# Mutating a minibinder against purine-nucleoside phosphorylase

The target was purine-nucleoside phosphorylase.

Target sequence: MNVLVSACLLGLKCRYDGKDNKSDELLKVISMGYNLIPVCPEQLGGLSTPRKHAEIIKGRVMNIDYEDVTENFIKGANEVLKLSKLYKTELAVLKERSPSCGFGEIYNGKFNNVLIKGNGICADLLFNNKIKIIGESLIKKYFRL

Starting binder: NYIERAFERAKRRGDPYAMRRIVRLARRRLPFEEYRPIRKAFVKFIFENEDIPNTDEYLGREATQGPEEEFRRRAQ

Predicted complex (target, then binder):
Amino acid sequence: MNVLVSACLLGLKCRYDGKDNKSDELLKVISMGYNLIPVCPEQLGGLSTPRKHAEIIKGRVMNIDYEDVTENFIKGANEVLKLSKLYKTELAVLKERSPSCGFGEIYNGKFNNVLIKGNGICADLLFNNKIKIIGESLIKKYFRL
Amino acid sequence: NYIERAFERAKRRGDPYAMRRIVRLARRRLPFEEYRPIRKAFVKFIFENEDIPNTDEYLGREATQGPEEEFRRRAQ
């Protein structure tokens, strides 16, 4: 079974600050016979690593210098959707709270660490295309680890 | 400089059209390092102002991400 995964959760150093979010639980998921397809929608959209931190405000993705990176996020989200169709994925394990990958909660666009209800650009596109999304906090429960 | 002070006066008045005119003047007349903070202050004002629900009314190229080289090409 093919599963989309935020690449940073697999230990790839693709976070905006050049770090990872490695989840040892995903090693166990691989051992159960799942094929994990790593994606970084922000890199697929042409953004560098490292890059300026970004948040969503008023329907746009703005970085900390108030430069609009929405088109990069949309491009990357569409590239991830292509991969989901190519590999017929029905599940995505995405990094929580990310302006690209967050599902259910995102930061409020004021760079003040306040969460609001909402979806990142890629998470929203995948959800609207009938892909199930879970965050890293639900890996153990979902896979019954 | 006088462009910076004019921008701050327009900002205190809450006048986004005047602010935009001044930002566009700054883009044409100031070096990138002096333009950059004025541009950032304008875009931030538009996005953070609760009375401005439609940011596209006020923003054009001011919000575009670009390197210093691209800014210089477009300003000339």
């Amino acid at each position: 079974m093919n599963v989309l995964v935020s690449a940073c959760l697999l230990g790839l150093k693709c976070r905006y600050d050049g770090k990872d979010n490695k989840s040892d639980e995903l090693l166990k998921v691989i051992s159960m016979g799942y094929n994990l397809i790593p994606v970084c929608p922000e890199q697929l959209g042409g953004l560098s690593t490292p890059r300026k931190h970004a948040e969503i405000i008023k329907g746009r993705v703005m970085n900390i210098d108030y430069e609009d990176v929405t088109e990069n996020f949309i491009k990357g989200a569409n590239e991830v959707l292509k991969l989901s169709k190519l590999y017929k994925t029905e599940l995505a394990v995405l990094k929580e709270r990310s302006p690209s990958c967050g599902f259910g909660e995102i930061y409020n666009g004021k760079f003040n660490n306040v969460l609001i209800k909402g979806n990142g650009i890629c998470a929203d596109l995948l959800f609207n295309n009938k892909i199930k999304i879970i965050g890293e906090s639900l890996i153990k429960k979902y896979f019954r680890l | 400089n006088y462009i910076e002070r004019a921008f701050e006066r327009a900002k205190r008045r809450g006048d986004p059209y005047a602010m935009r005119r001044i930002v566009r003047l700054a883009r044409r007349r100031l070096p990138f390092e002096e333009y950059r903070p004025i541009r950032k202050a304008f875009v931030k004002f538009i996005f953070e102002n609760e009375d401005i629900p439609n940011t596209d009314e006020y923003l054009g190229r001011e919000a575009t991400q670009g390197p210093e080289e691209e800014f210089r090409r477009r300003a000339q």

Every structure and binding outcome here was computed rather than measured.

## Helix 3 and the residues beyond it

Round 1 changed the binder's arginine 39 to histidine, isoleucine 46 to valine and glutamate 48 to threonine, which seemed to hurt predicted binding. His39 lost arginine's hydrogen bonding to the backbone of target Asp65 and Tyr66, probably for lack of reach, and Thr48 touched Tyr66 instead of hydrogen bonding to it. Val46 kept the backbone bond to target Lys58, but the binder shifted, and its Lys40 and Val43 left Tyr66.

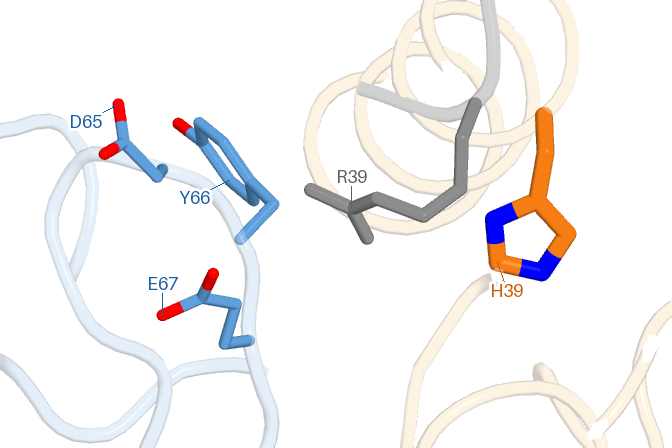
Arginine 39 to histidine near target Asp65, Tyr66 and Glu67, with the old side chain gray, the new one orange and target residues blue. Each close-up shows one of several predicted models, with close polar atoms joined by dashes; the description keeps to bonds found in a majority of the models.

Round 2 changed phenylalanine 47 to tryptophan, glutamate 48 to tyrosine and proline 53 to isoleucine. The modelled hold was far weaker than that of the running best, still the starting design. Phe47 had rested against target Ile57, Lys58, Arg60 and Met62. Larger rings may have crowded the interface, but the variant had no reliable placement to inspect.

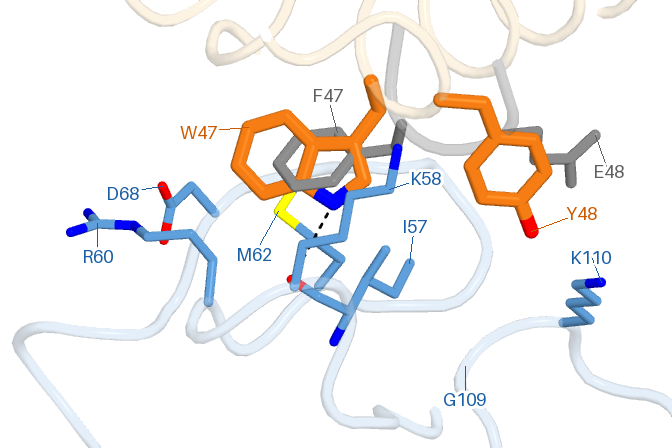
Phenylalanine 47 to tryptophan and glutamate 48 to tyrosine, near target Ile57, Arg60, Met62 and Lys110.

For round 3, asparagine 49 to aspartate with alanine 63 to arginine, the computed outcome was a large loss. Asn49 and Ala63 had hydrogen bonded through their backbones to target Lys58 and Asp68, respectively. Such bonds need a close approach, which arginine may have obstructed, though the new arrangement was uncertain.

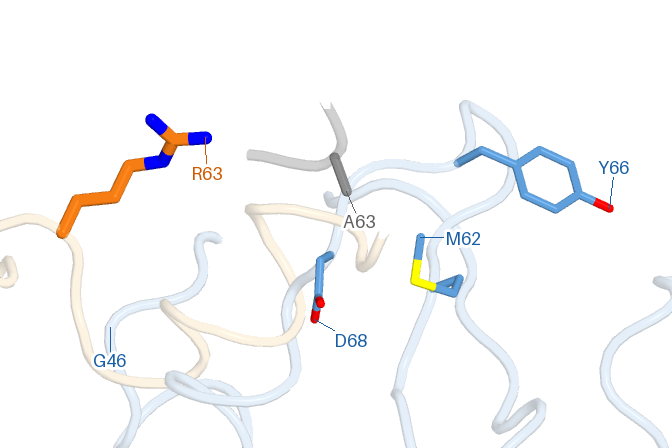
Alanine 63 to arginine, overlaid on the earlier pose near target Met62, Tyr66 and Asp68.

Round 4 combined glutamate 48 to glycine, proline 53 to valine and alanine 63 to leucine, and appeared to hurt predicted binding badly. No trustworthy complex emerged. Glycine removed the side chain that had bonded to target Tyr66 and tends to destabilize helices, but either of the other mutations could also have contributed.

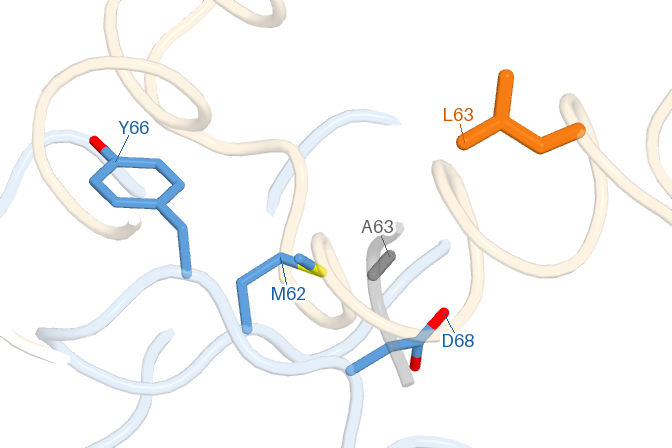
Alanine 63 to leucine, overlaid on the earlier pose near target Met62, Tyr66 and Asp68.

In round 5's valine 43 to alanine variant, the predicted hold was weaker. Ala43 still touched target Tyr66, while binder Ala63 lost its backbone bond to target Asp68. Valine's extra methyl groups probably filled the space beside the ring better and steadied the binder.

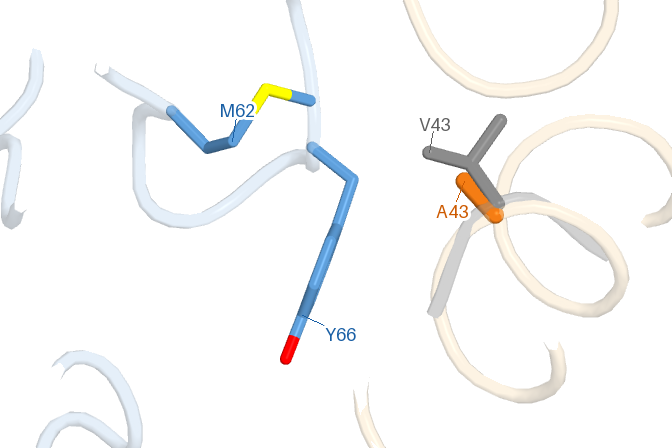
Valine 43 to alanine beside target Met62 and Tyr66.

Round 6, isoleucine 46 to aspartate with alanine 63 to arginine, was a large computed loss against the running best. The original residues had made backbone hydrogen bonds to target Lys58 and Asp68, whereas the variant could not be placed reliably. Arg63 was shared with round 3, making it a suspect, although it was never tried alone.

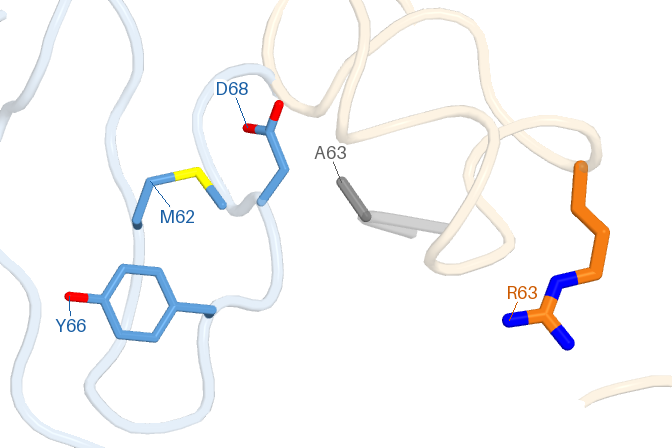
Alanine 63 to arginine, superimposed on the earlier pose with target Met62, Tyr66 and Asp68.

Round 7 changed arginine 39 to valine, phenylalanine 47 to tryptophan and asparagine 49 to tyrosine, which seemed very damaging to modelled binding. The old residues had engaged both the target's Asp65–Tyr66 backbone and its surface around Lys58. Without a dependable new pose, the damage could not be traced to any one mutation.

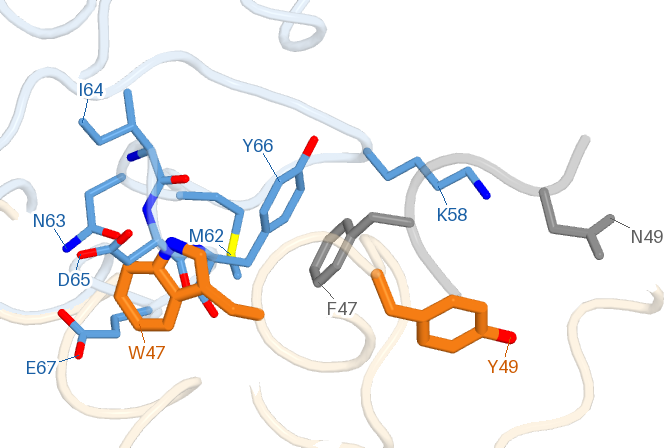
Phenylalanine 47 to tryptophan and asparagine 49 to tyrosine, overlaid on the earlier pose near target Lys58, Met62 and Tyr66.

## Around target Asp65 and Tyr66

With round 8's lysine 40 to leucine and isoleucine 52 to tyrosine, the expected hold was much weaker. Lys40 had formed a salt bridge with target Asp65, and Ile52 a backbone bond to target Lys58. The new pose was unresolved, but uncharged leucine cannot form that bridge, a plausible part of the cost.

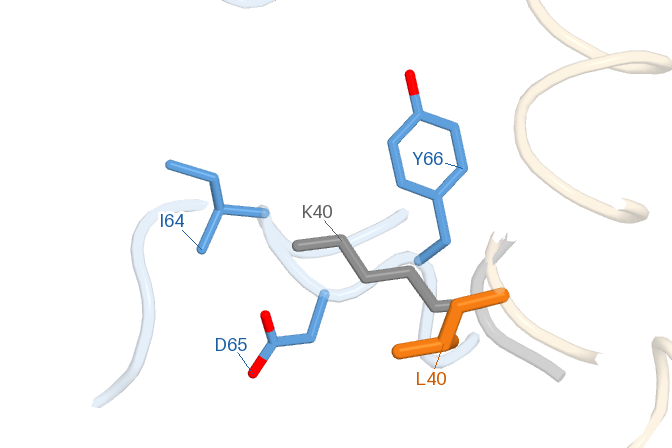
Lysine 40 to leucine near target Ile64, Asp65 and Tyr66.

For round 9, glutamate 48 to glutamine, the predicted outcome was a large gain. Gln48 kept the hydrogen bond to target Tyr66, settled against Tyr66 and Lys110, and bonded to the backbone of target Gly109. Binder Glu50 also gained a salt bridge with Lys110. Glutamine is about glutamate's size, but its amide can donate hydrogen bonds, which probably suited the target backbone better than a carboxylate did. This became the running best.

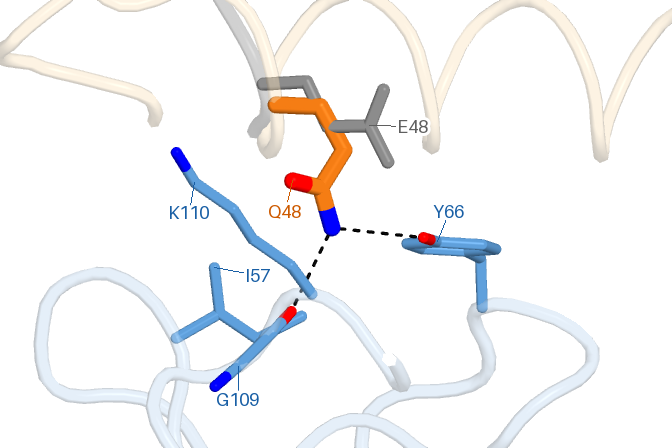
Glutamate 48 to glutamine among target Ile57, Tyr66, Gly109 and Lys110.

Round 10 changed lysine 44 to tyrosine and phenylalanine 47 to tyrosine, and seemed to hurt predicted binding severely. Lys44 had lain against target Tyr66, and Phe47 against the patch around target Ile57 and Met62. The new ring at 44 or the added hydroxyl at 47 may have fitted poorly, but the pose was too uncertain to tell.

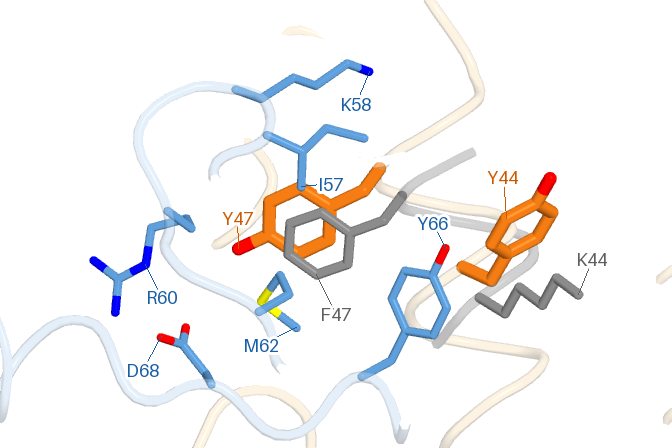
Lysine 44 to tyrosine and phenylalanine 47 to tyrosine, near target Ile57, Met62 and Tyr66.

## The binder's loops and the target's strands

In round 11's variant, glutamine 65 to histidine with proline 67 to lysine, the modelled hold was essentially unchanged. His65 lost glutamine's contact with target Val69, and Lys67 only grazed target Glu67, where proline had rested. These loop contacts apparently mattered little, and neither mutation was kept.

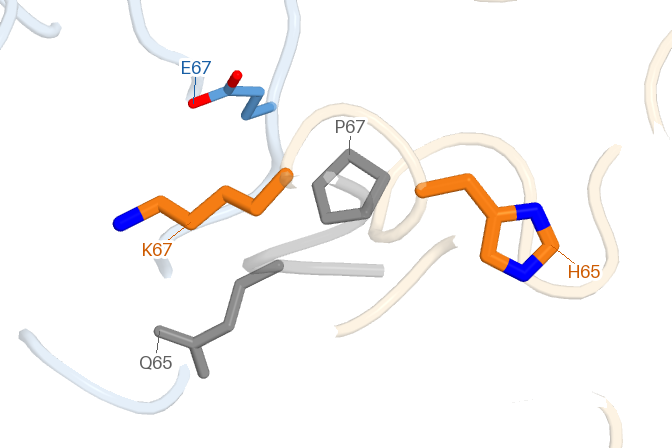
Glutamine 65 to histidine and proline 67 to lysine near target Glu67, with the old binder overlaid on the new pose.

Round 12, phenylalanine 47 to methionine with aspartate 51 to lysine, was a computed gain. Met47 kept the packing on target Ile57, Arg60 and Met62 and the backbone bond to Lys58, while trading packing on Lys58 for Tyr66. A flexible hydrophobic chain may follow this surface better than a rigid ring. Lys51, like Asp51, made no lasting contact, but its reversed charge could still have mattered. Both mutations joined the running best.

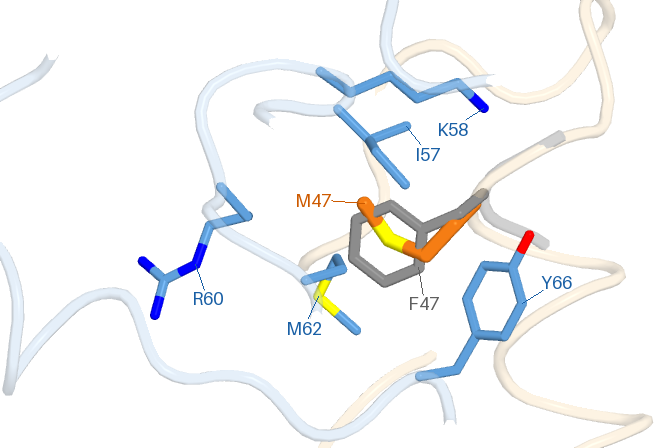
Phenylalanine 47 to methionine among target Ile57, Lys58, Arg60, Met62 and Tyr66.

Round 13 changed arginine 20 to lysine, threonine 55 to proline and proline 67 to threonine, which seemed to help predicted binding. Position 20 stayed off the target, Pro55 touched target Lys58 as threonine had, and Thr67 only brushed target Glu67. Elsewhere, binder Asp56 gained a salt bridge with target Arg60, while Val43 and Ala63 gained packing against target Met62 and Asp68, respectively. Proline may have stiffened the loop and positioned Asp56, though its effect was not isolated. All three were carried forward.

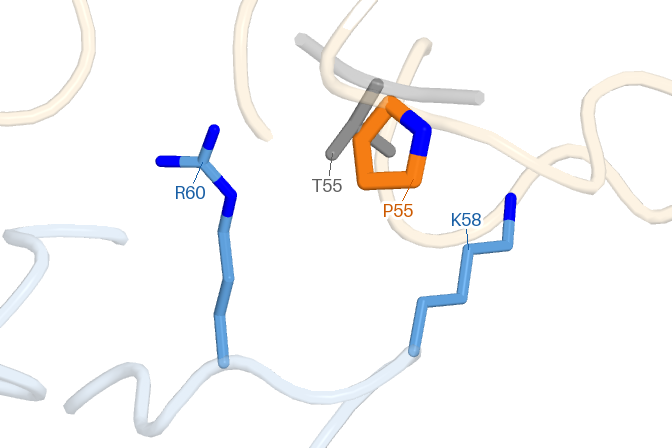
Threonine 55 to proline beside target Lys58 and Arg60.

## The contact faces of helices 3 and 4

With round 14's lysine 44 to tyrosine alone, the predicted hold was far weaker. Tyr44 still lay against target Tyr66, and binder Ala63 lost its packing on target Asp68. That small difference did not explain so large a drop, but the result suggested that Tyr44 had contributed in round 10 too.

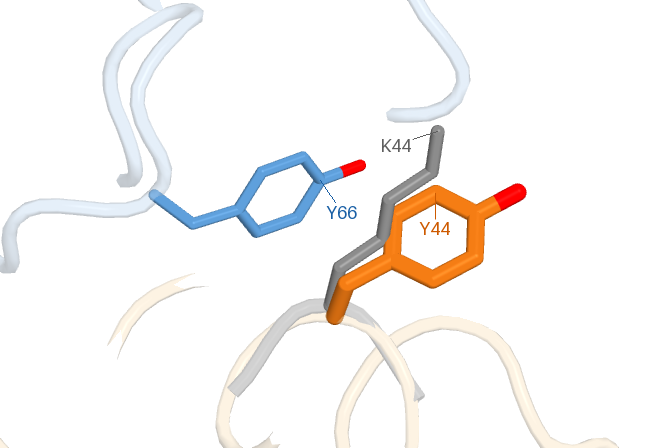
Lysine 44 to tyrosine beside target Tyr66.

Round 15 combined arginine 39 to asparagine, methionine 47 to tryptophan and alanine 63 to tyrosine, for a large computed loss against the running best. Positions 39 and 63 lost their hydrogen bonds to the target backbone. Trp47 still covered the strand residues but no longer touched target Tyr66, and binder Val43, Ile46 and Gln48 each lost an interaction. New salt bridges from binder Arg36 to target Asp65 and Glu67 evidently did not compensate, and Arg36 also came near the like charge of target Lys52.

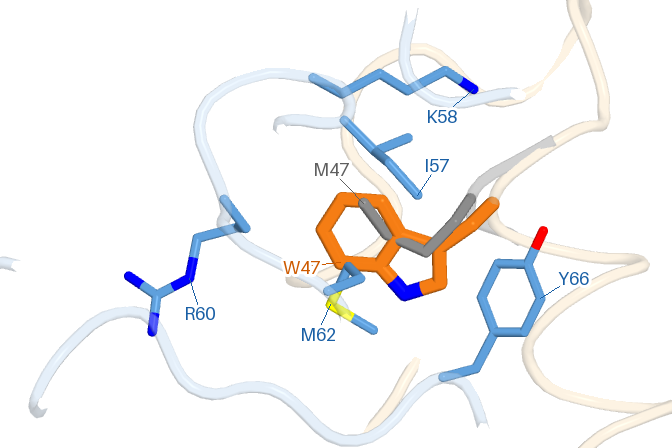
Methionine 47 to tryptophan among target Ile57, Lys58, Arg60, Met62 and Tyr66.

Round 16 changed tyrosine 17 to phenylalanine, asparagine 49 to aspartate and threonine 64 to lysine, and seemed to do little to predicted binding. Position 17 remained out of contact, and Asp49 kept the backbone bond to target Lys58. Lys64 formed a salt bridge with target Glu71, whereas threonine had only skimmed target Asp68. None was kept, but the tolerance of Asp49 here pointed further toward Arg63 as the problem in round 3.

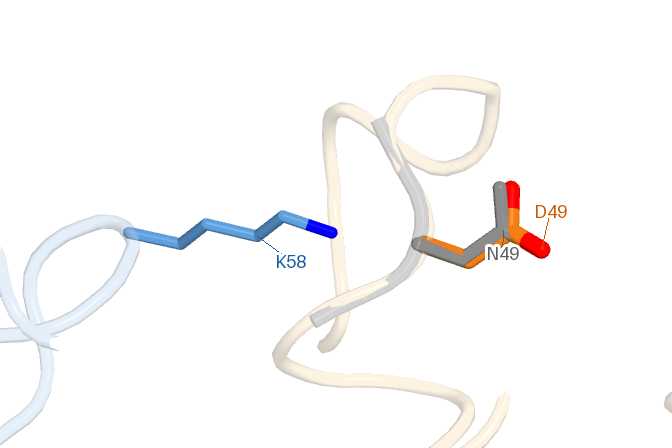
Asparagine 49 to aspartate beside target Lys58.

## The whole interface

The best design came from round 13 and was predicted to bind far better than the start, with a confidently modelled interface. It carried Lys20, Met47, Gln48, Lys51, Pro55 and Thr67.

Final binder: NYIERAFERAKRRGDPYAMKRIVRLARRRLPFEEYRPIRKAFVKFIMQNEKIPNPDEYLGREATQGTEEEFRRRAQ

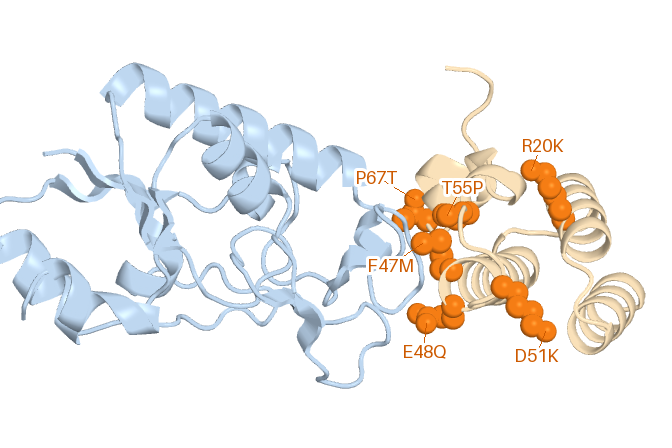
The final complex, with the target pale blue, the binder pale orange and side chains that differ from the start as orange spheres.

The predictions favored a binder whose helix 3 surrounded target Tyr66. That meant a long arginine at 39 to reach the target backbone, a positive lysine at 40 for target Asp65, valine rather than alanine at 43, and lysine rather than tyrosine at 44. Flexible, hydrophobic methionine suited position 47, and the clearest single gain came from a neutral amide at 48, reaching target Gly109.

Around that core, the favored design held target Lys58 through the backbone of binder residues 46, 47, 49 and 52, paired acidic Glu50 and Asp56 with target Lys110 and Arg60, and kept a small alanine at 63 against target Asp68. The predictions argued against shorter residues at 39, tryptophan at 47 and bulk at 63, although these were only tried alongside other mutations.